The target sequence: MASLELWLVCHGETPWSREGRAQGQSDPPLSELGVRQAELLGRRLASTPFDEVYASDLARARYTARLALPAAEIKLDARLREMHFGAWEGKVWSSLEEDDRRALERWRQDPYRCRAPGGESYEDVLKRVSAWLTELPPSGRVIAFTHGGAVRCALYRFTGLPQGASWRFQIDTGSVTRLVIGPGGTVVSAVNDTAHLR
The starting binder, a nanobody: DVQLVESGGGLVQPGGSLRLSCAASGDTFNIIAMGWYRQAPGKQRELVATIERDGSTIYADSVKGRFTISRDNAKNTVYLQMNSLRPEDTAVYYCNAEDIGSGGRAKQYWGQGTLVTVSS

Predicted structure:
Amino acid sequence: MASLELWLVCHGETPWSREGRAQGQSDPPLSELGVRQAELLGRRLASTPFDEVYASDLARARYTARLALPAAEIKLDARLREMHFGAWEGKVWSSLEEDDRRALERWRQDPYRCRAPGGESYEDVLKRVSAWLTELPPSGRVIAFTHGGAVRCALYRFTGLPQGASWRFQIDTGSVTRLVIGPGGTVVSAVNDTAHLR
Amino acid sequence: DVQLVESGGGLVQPGGSLRLSCAASGDTFNIIAMGWYRQAPGKQRELVATIERDGSTIYADSVKGRFTISRDNAKNTVYLQMNSLRPEDTAVYYCNAEDIGSGGRAKQYWGQGTLVTVSS
């Protein structure tokens, strides 16, 4: 029976990653390291054909895709964006004022149900990522350039793990996570693979 | 439809400079980014530099510090100033424009390419 091989890439590093700033749907560009990560990923991908190439329309994901697969036609899809962090966007996580710090602590207890102030929850992200997943072909090889939150939502959707468990996966910038989705179920064949980044 | 016309390629000695330009015409209202890609003989096309409508820029690691992309929004024209050219910069340079059409799906437009040869 035919299966879908799904490759999920977390975008390359940005200055906000390095500064520890909340970056959801704010649109910081790739850092120099992020560009290098995307180019190293491109070398890994050079021998792998993909039937379809998707990316979040946020710059950090879009340019990771363009640097890694410069010849590919890339289908931009806003459903692949990171969680909208609302009032937290752009703030340094370690320097939040008291009200925001308490809200963050509540959110960390249940990031799927709790929304960022004026933003999303990971349940909201899961809904839009799942809608995108239902539109994928039933077989072939697809790659999507996205964000850590979306990768975790895909892992949650296909593994049957409790909602909070998806936070136990480390998803580094420039990493590859792979799923094989078929009629007999889904196999997670790689999580957070960074071998190309050395 | 968007048409892209490049100019400024040619033969130059190592250490020299060239300035490429690319003019966009047609239905340019929704162009969100313009840039340059290149393809050397026997190699895959690679991104060189892009500039967003808001002026944000991305450069490939191999050209950072030597190449500068700029944009004249009034003329829908993008420029690539290439300094300190090296033989490995020899390639066909393609102008690219990205347009966000309805439904959030991007279209890419490509120029015909302009040859840059860096040779002693």

The target is phosphoglycerate mutase from Truepera radiovictrix; enzymes of this family move a phosphate group between positions on phosphoglycerate, a step in sugar metabolism. Both the structures and the outcomes below are computed by a model that scores the interface; none is measured. Residues are numbered sequentially along each chain, so the nanobody numbers may differ from standard antibody schemes.

The site is mostly helical surface, and it is rich in charge. On the target, R62, Y63, R66 and L67 lie on one helical stretch, E32, R36 and E39 on another, and P70 and L76 sit in loops. In the starting pose, binder E98 forms salt bridges with target R62 and R66, and binder E52 pairs with R62 while also hydrogen-bonding to Y63. Binder T50 and I58 pack against Y63, with T50 adding a hydrogen bond. Framework residues contribute too: D61 pairs with target R36, K64 with target E32, L47 rests on R66 and L67, and Y37 covers P70.

Each candidate below is compared with the parent, meaning the best design at that point.

## Q108E

Binder Q108, in CDR3, packs against target R66. The mutation swaps its neutral amide for a negatively charged carboxylate of similar size. By the score, the candidate is far inferior, and the parent stays. The model finds no reliable placement for E108. A negative charge next to an arginine looks favorable on paper, so simple charge pairing does not explain the result.

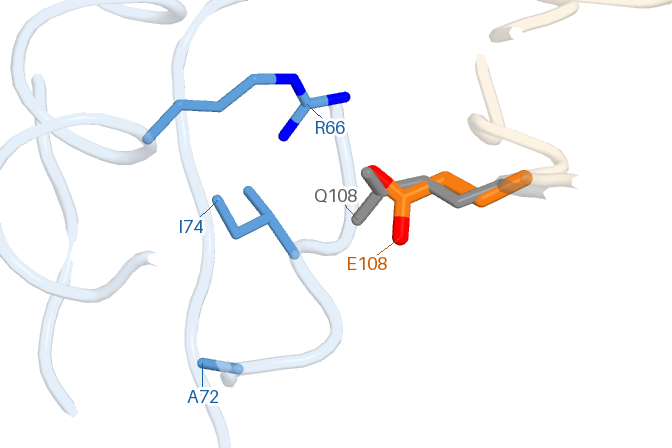
Q108E laid onto the parent's pose, with the old side chain gray, the new one orange, and target residues R66, A72 and I74 blue. Dashes in these pictures mark polar contacts in a single prediction; the text counts only contacts that most of the models share.

## R105D with A106I

Two neighboring CDR3 residues change together. Binder R105 only grazes target K75 and L76, while A106 packs on L76. The pair is predicted to be strongly deleterious, so the parent is kept. Neither new side chain settles into a trustworthy position. D105 reverses a charge and I106 adds bulk, but this candidate alone cannot divide the blame.

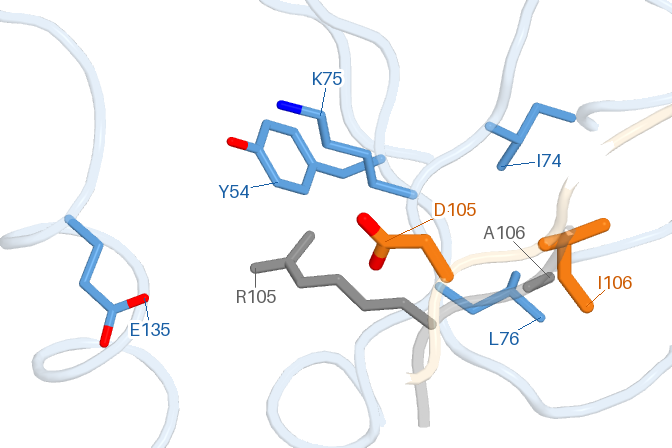
R105D and A106I beside target residues Y54, I74, K75, L76 and E135.

## A106I

Here the mutation at 106 stands alone, with R105 left in place. The parent's A106 is a small side chain packed on target L76. The candidate is a much poorer predicted binder, and the parent carries on. I106 has no dependable modelled position. The likely reason is size: isoleucine is greasy enough for L76 but may be too bulky for the space. It also shows that A106I is damaging without any help from R105D.

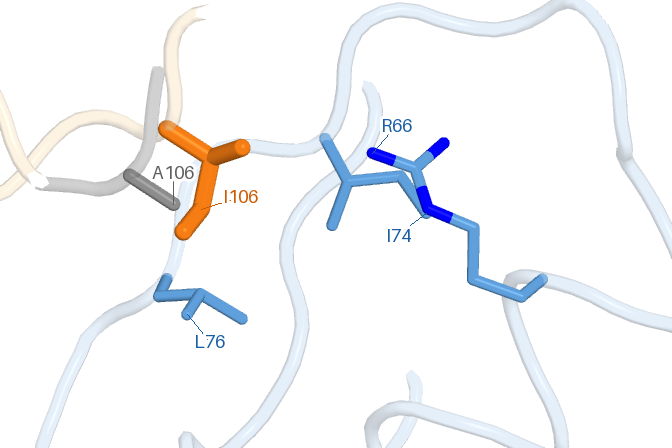
A106I beside target residues R66, I74 and L76.

## A33Y

A33 sits in CDR1 and makes only slight contact with target Y63. Tyrosine replaces its methyl group with a large aromatic ring. The modelled interaction gets much weaker; the parent is unchanged. Y33 cannot be placed with confidence. An aromatic partner for Y63 might seem attractive, but the added bulk probably does not fit here.

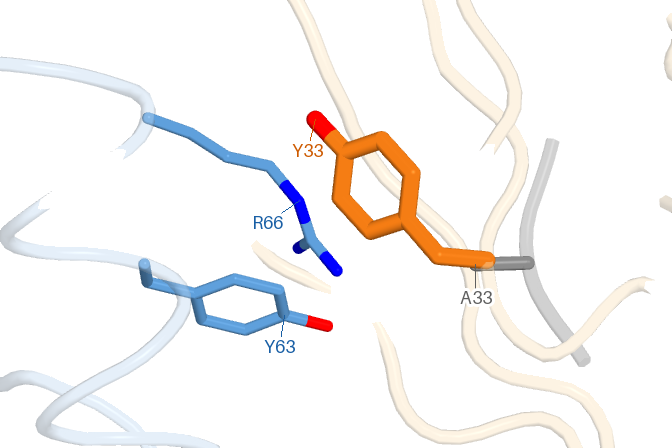
A33Y beside target residues Y63 and R66.

## E98D

Binder E98, in CDR3, holds salt bridges to both target R62 and R66. Aspartate keeps the negative charge on a shorter side chain. This candidate is predicted to bind far worse, and the parent remains. No clear pose emerges for D98. Since the charge is preserved, the loss of reach is the likeliest culprit.

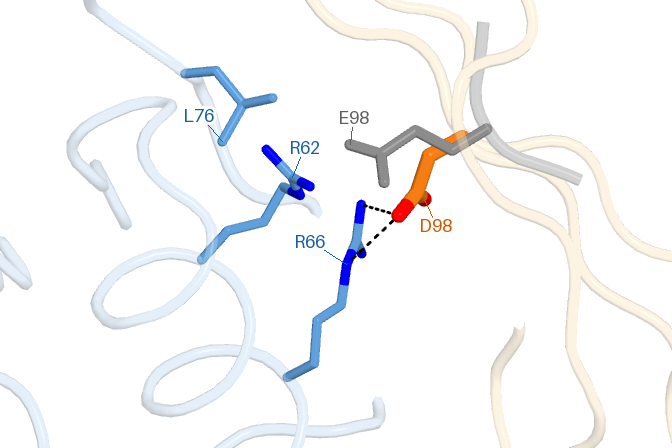
E98D beside target residues R62, R66 and L76.

## R105W

R105 lightly touches target K75 and L76. Tryptophan removes its positive charge and brings a broad aromatic surface. The mutation is predicted to be neutral, and with no gain to carry forward, the parent stands. W105 now packs on target K75. That new contact may roughly offset whatever the arginine provided.

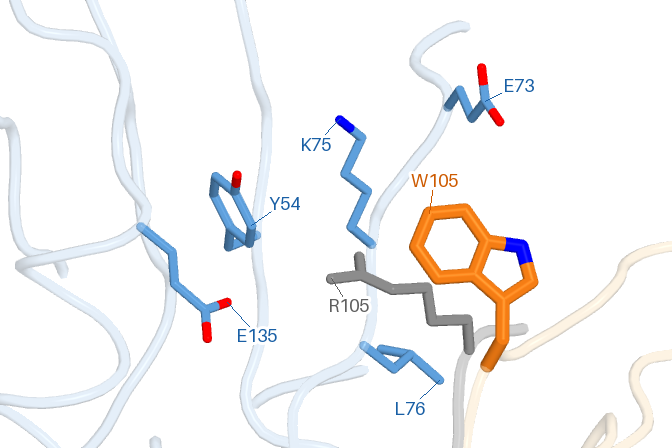
R105W beside target residues Y54, E73, K75, L76 and E135.

## R105Q

At the same position, with the same light contacts to target K75 and L76, glutamine offers a shorter, polar and uncharged side chain. It is a poorer predicted binder, so R105 stays in the parent. Q105 has no well-defined placement. One reading is that glutamine gives up arginine's charge without supplying the large surface that tryptophan has.

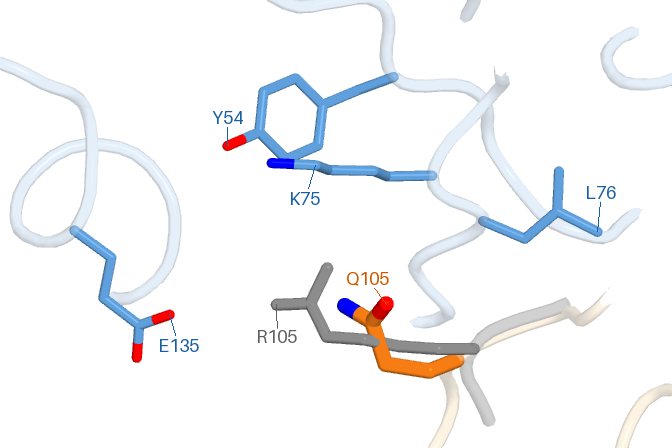
R105Q beside target residues Y54, K75, L76 and E135.

## Q108R

This candidate returns to binder Q108 and its packing against target R66, now putting a positive charge there. It is predicted to be strongly deleterious, and the parent does not change. The model gives R108 no convincing pose. Repulsion between two arginines is a plausible cause.

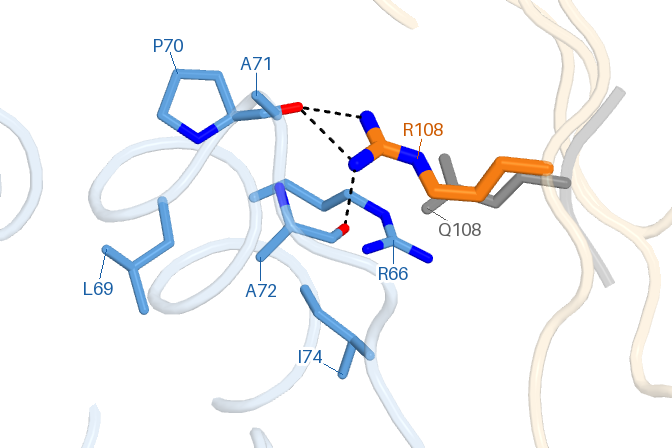
Q108R beside target residues R66, L69, P70, A71, A72 and I74.

## T50L with I58M

Both mutations fall in CDR2, facing target Y63. T50 packs on that tyrosine and hydrogen-bonds to it; I58 packs on it. Together the changes make a far poorer predicted binder, and the parent is retained. Neither L50 nor M58 is placed reliably. Leucine's side chain cannot hydrogen-bond, which probably hurts, but the effect of M58 is not separated from it.

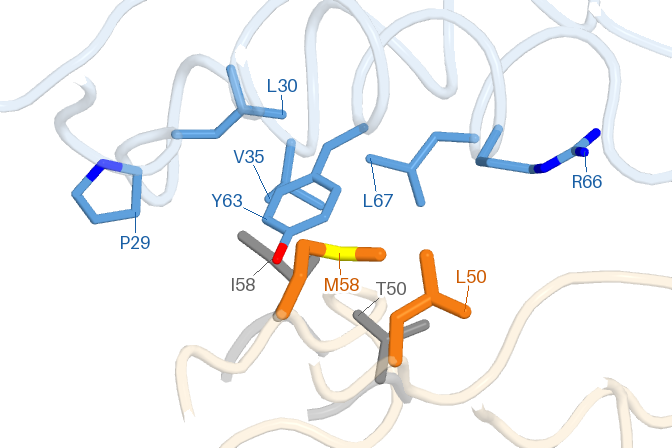
T50L and I58M beside target residues P29, L30, V35, Y63, R66 and L67.

## Y59H with E98Q

Binder Y59, in CDR2, just brushes target V35, while E98 bridges target R62 and R66. Histidine makes the first side chain smaller and more polar; glutamine strips the charge from the second. The modelled interaction becomes much weaker, leaving the parent as it was. Both new residues lack a confident position. Losing the charge that faces two arginines is a likely contributor, though Y59H may share in the effect.

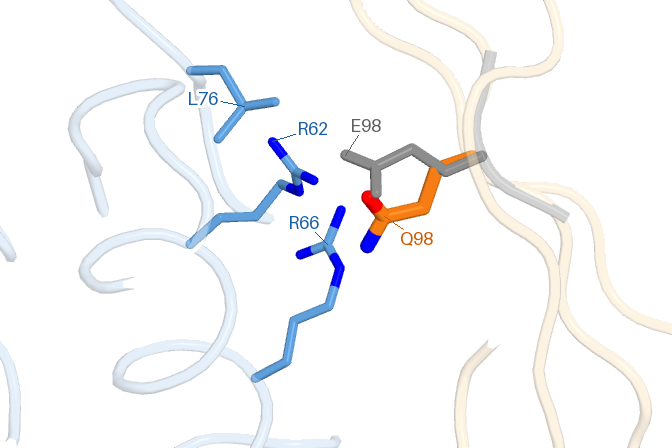
E98Q laid onto the parent's pose, beside target residues R62, R66 and L76.

## I58V with A106G

Binder I58 packs on target Y63, and A106 packs on target L76. Both mutations trim the side chain: valine is slightly smaller than isoleucine, and glycine has no side chain beyond hydrogen. The pair is predicted to bind better, and both mutations pass into the new parent. V58 keeps its packing on Y63, G106 loses steady contact with the target, and Q108 gains a hydrogen bond to target R66. Relief of crowding would fit, but the two contributions cannot be told apart.

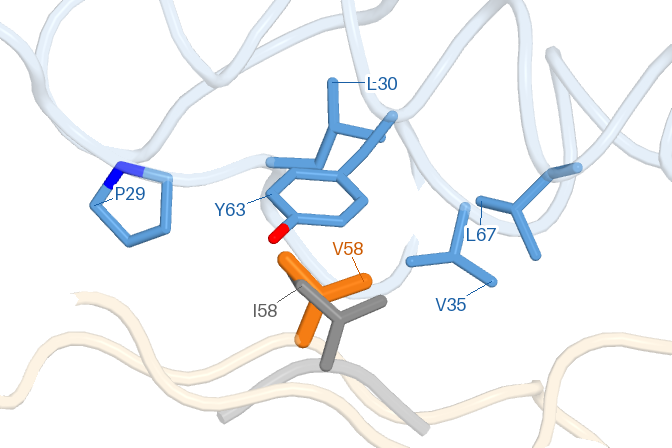
I58V beside target residues P29, L30, V35, Y63 and L67.

## T28I

T28, in CDR1, has no steady contact with the target. Isoleucine exchanges its hydroxyl for a larger, wholly hydrophobic side chain. The candidate is superior by the score and becomes the parent. I28 makes no steady target contact either, so the interface offers no explanation; any benefit would have to be indirect.

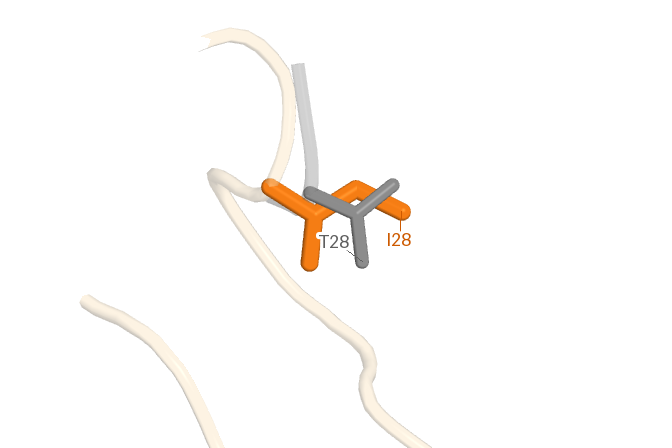
T28I, with no target residue near enough to be drawn.

## I32Q

Also in CDR1, binder I32 packs on target R62. Glutamine replaces a hydrophobic side chain with a polar one. The mutation is predicted to be strongly beneficial, and Q32 joins the parent. Curiously, Q32 touches R62 less than I32 did, so added contact is not the reason. A polar side chain may simply be more at ease beside a charged arginine.

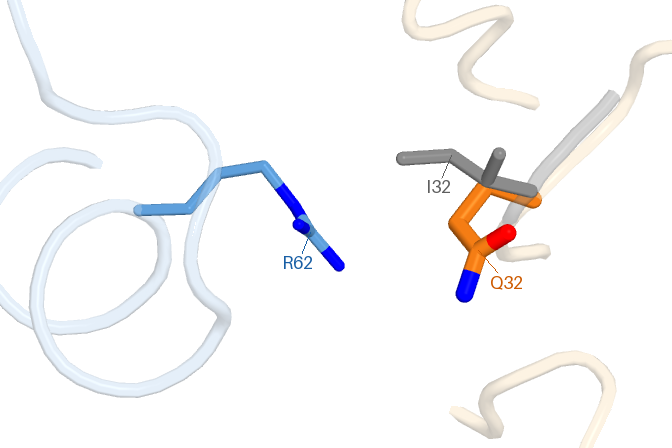
I32Q beside target residue R62.

## G104K

Binder G104, in CDR3, lightly touches target L76 and D77. Lysine gives it a long, positively charged side chain. This is predicted to bind worse, and the parent holds. K104 packs on target R79, but the two carry like charges, a probable penalty. Elsewhere, binder E98 loses its packing on target R62 and I100 loses its packing on target D57. E52 also moves out of an unfavorable approach to target D27, which evidently does not compensate.

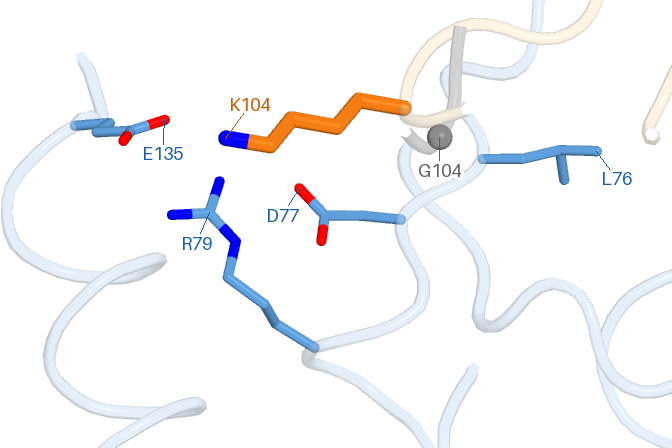
G104K beside target residues L76, D77, R79 and E135.

## V58T with Q108E

In the parent, binder V58 packs on target Y63, while Q108 packs on and hydrogen-bonds to target R66. Threonine is close to valine in size but more polar; glutamate brings back a charge at 108. The pair is inferior by the score, and the parent keeps V58 and Q108. T58 still packs on Y63, and E108 now forms a salt bridge with R66. Even a formed salt bridge, then, does not rescue the candidate, and the contacts do not say which mutation costs more.

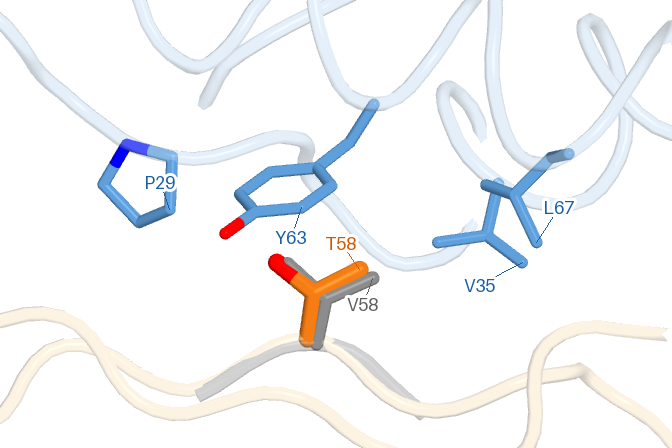
V58T beside target residues P29, V35, Y63 and L67.

## R105I

R105 now only skims target L76. Isoleucine trades its charge for a compact hydrophobic side chain. The candidate is a poorer predicted binder, and R105 is kept. I105 touches L76 just as lightly, so the contacts explain little; loss of the positive charge is one possibility.

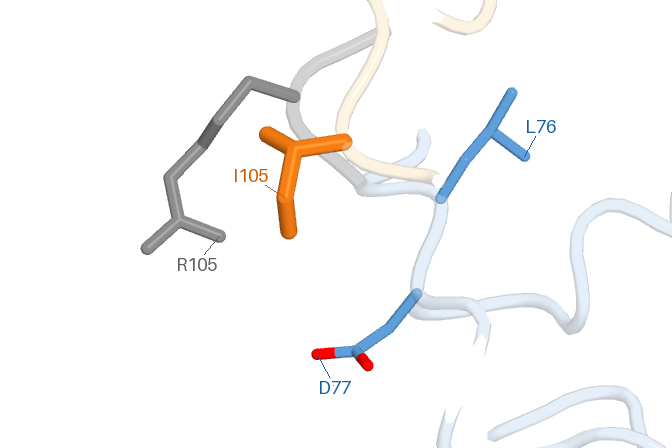
R105I beside target residues L76 and D77.

## The final design

The best design carries I58V, A106G, T28I and I32Q, and is predicted to bind far better than the starting nanobody: DVQLVESGGGLVQPGGSLRLSCAASGDIFNIQAMGWYRQAPGKQRELVATIERDGSTVYADSVKGRFTISRDNAKNTVYLQMNSLRPEDTAVYYCNAEDIGSGGRGKQYWGQGTLVTVSS

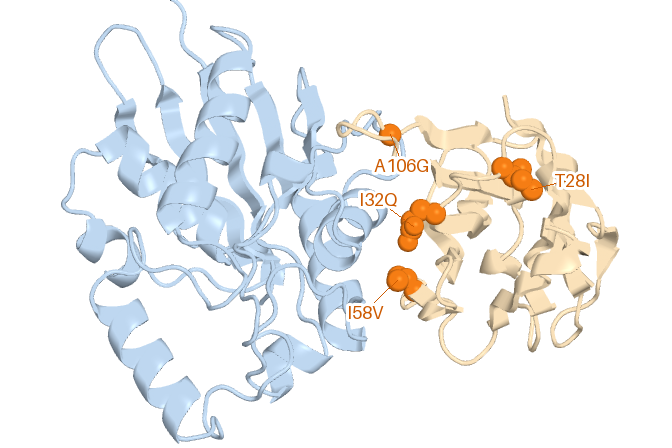
The whole final complex, with the target pale blue, the binder pale orange, and the side chains that differ from the start shown as orange spheres.

## What this target wants from a binder

The predictions favor a binder that answers the target's arginines with well-placed negative charge. Position 98 is the clearest case: glutamate reaches both R62 and R66, shortening it is costly, and neutralizing it also fails, though only in company with Y59H. E52 adds a second partner for R62. At the framework edge, D61 pairs with R36 and K64 with E32; these went untested, so keeping them rests on their contacts alone.

More charge is not automatically better. At 108, facing R66, neutral glutamine is preferred over arginine and over glutamate, even when glutamate forms a salt bridge.

Around Y63, position 50 seems to want a small side chain that can hydrogen-bond, and position 58 a compact hydrophobic one such as valine. Both lessons come from paired mutations and remain tentative. Position 33 should stay small.

Near L76, position 106 has no room for isoleucine; glycine is acceptable alongside I58V. Avoid lysine at 104, close to R79. Position 105 accepts arginine or tryptophan, but glutamine and isoleucine are less favored. In CDR1, glutamine at 32 and isoleucine at 28 are favored, the latter for reasons the interface does not reveal.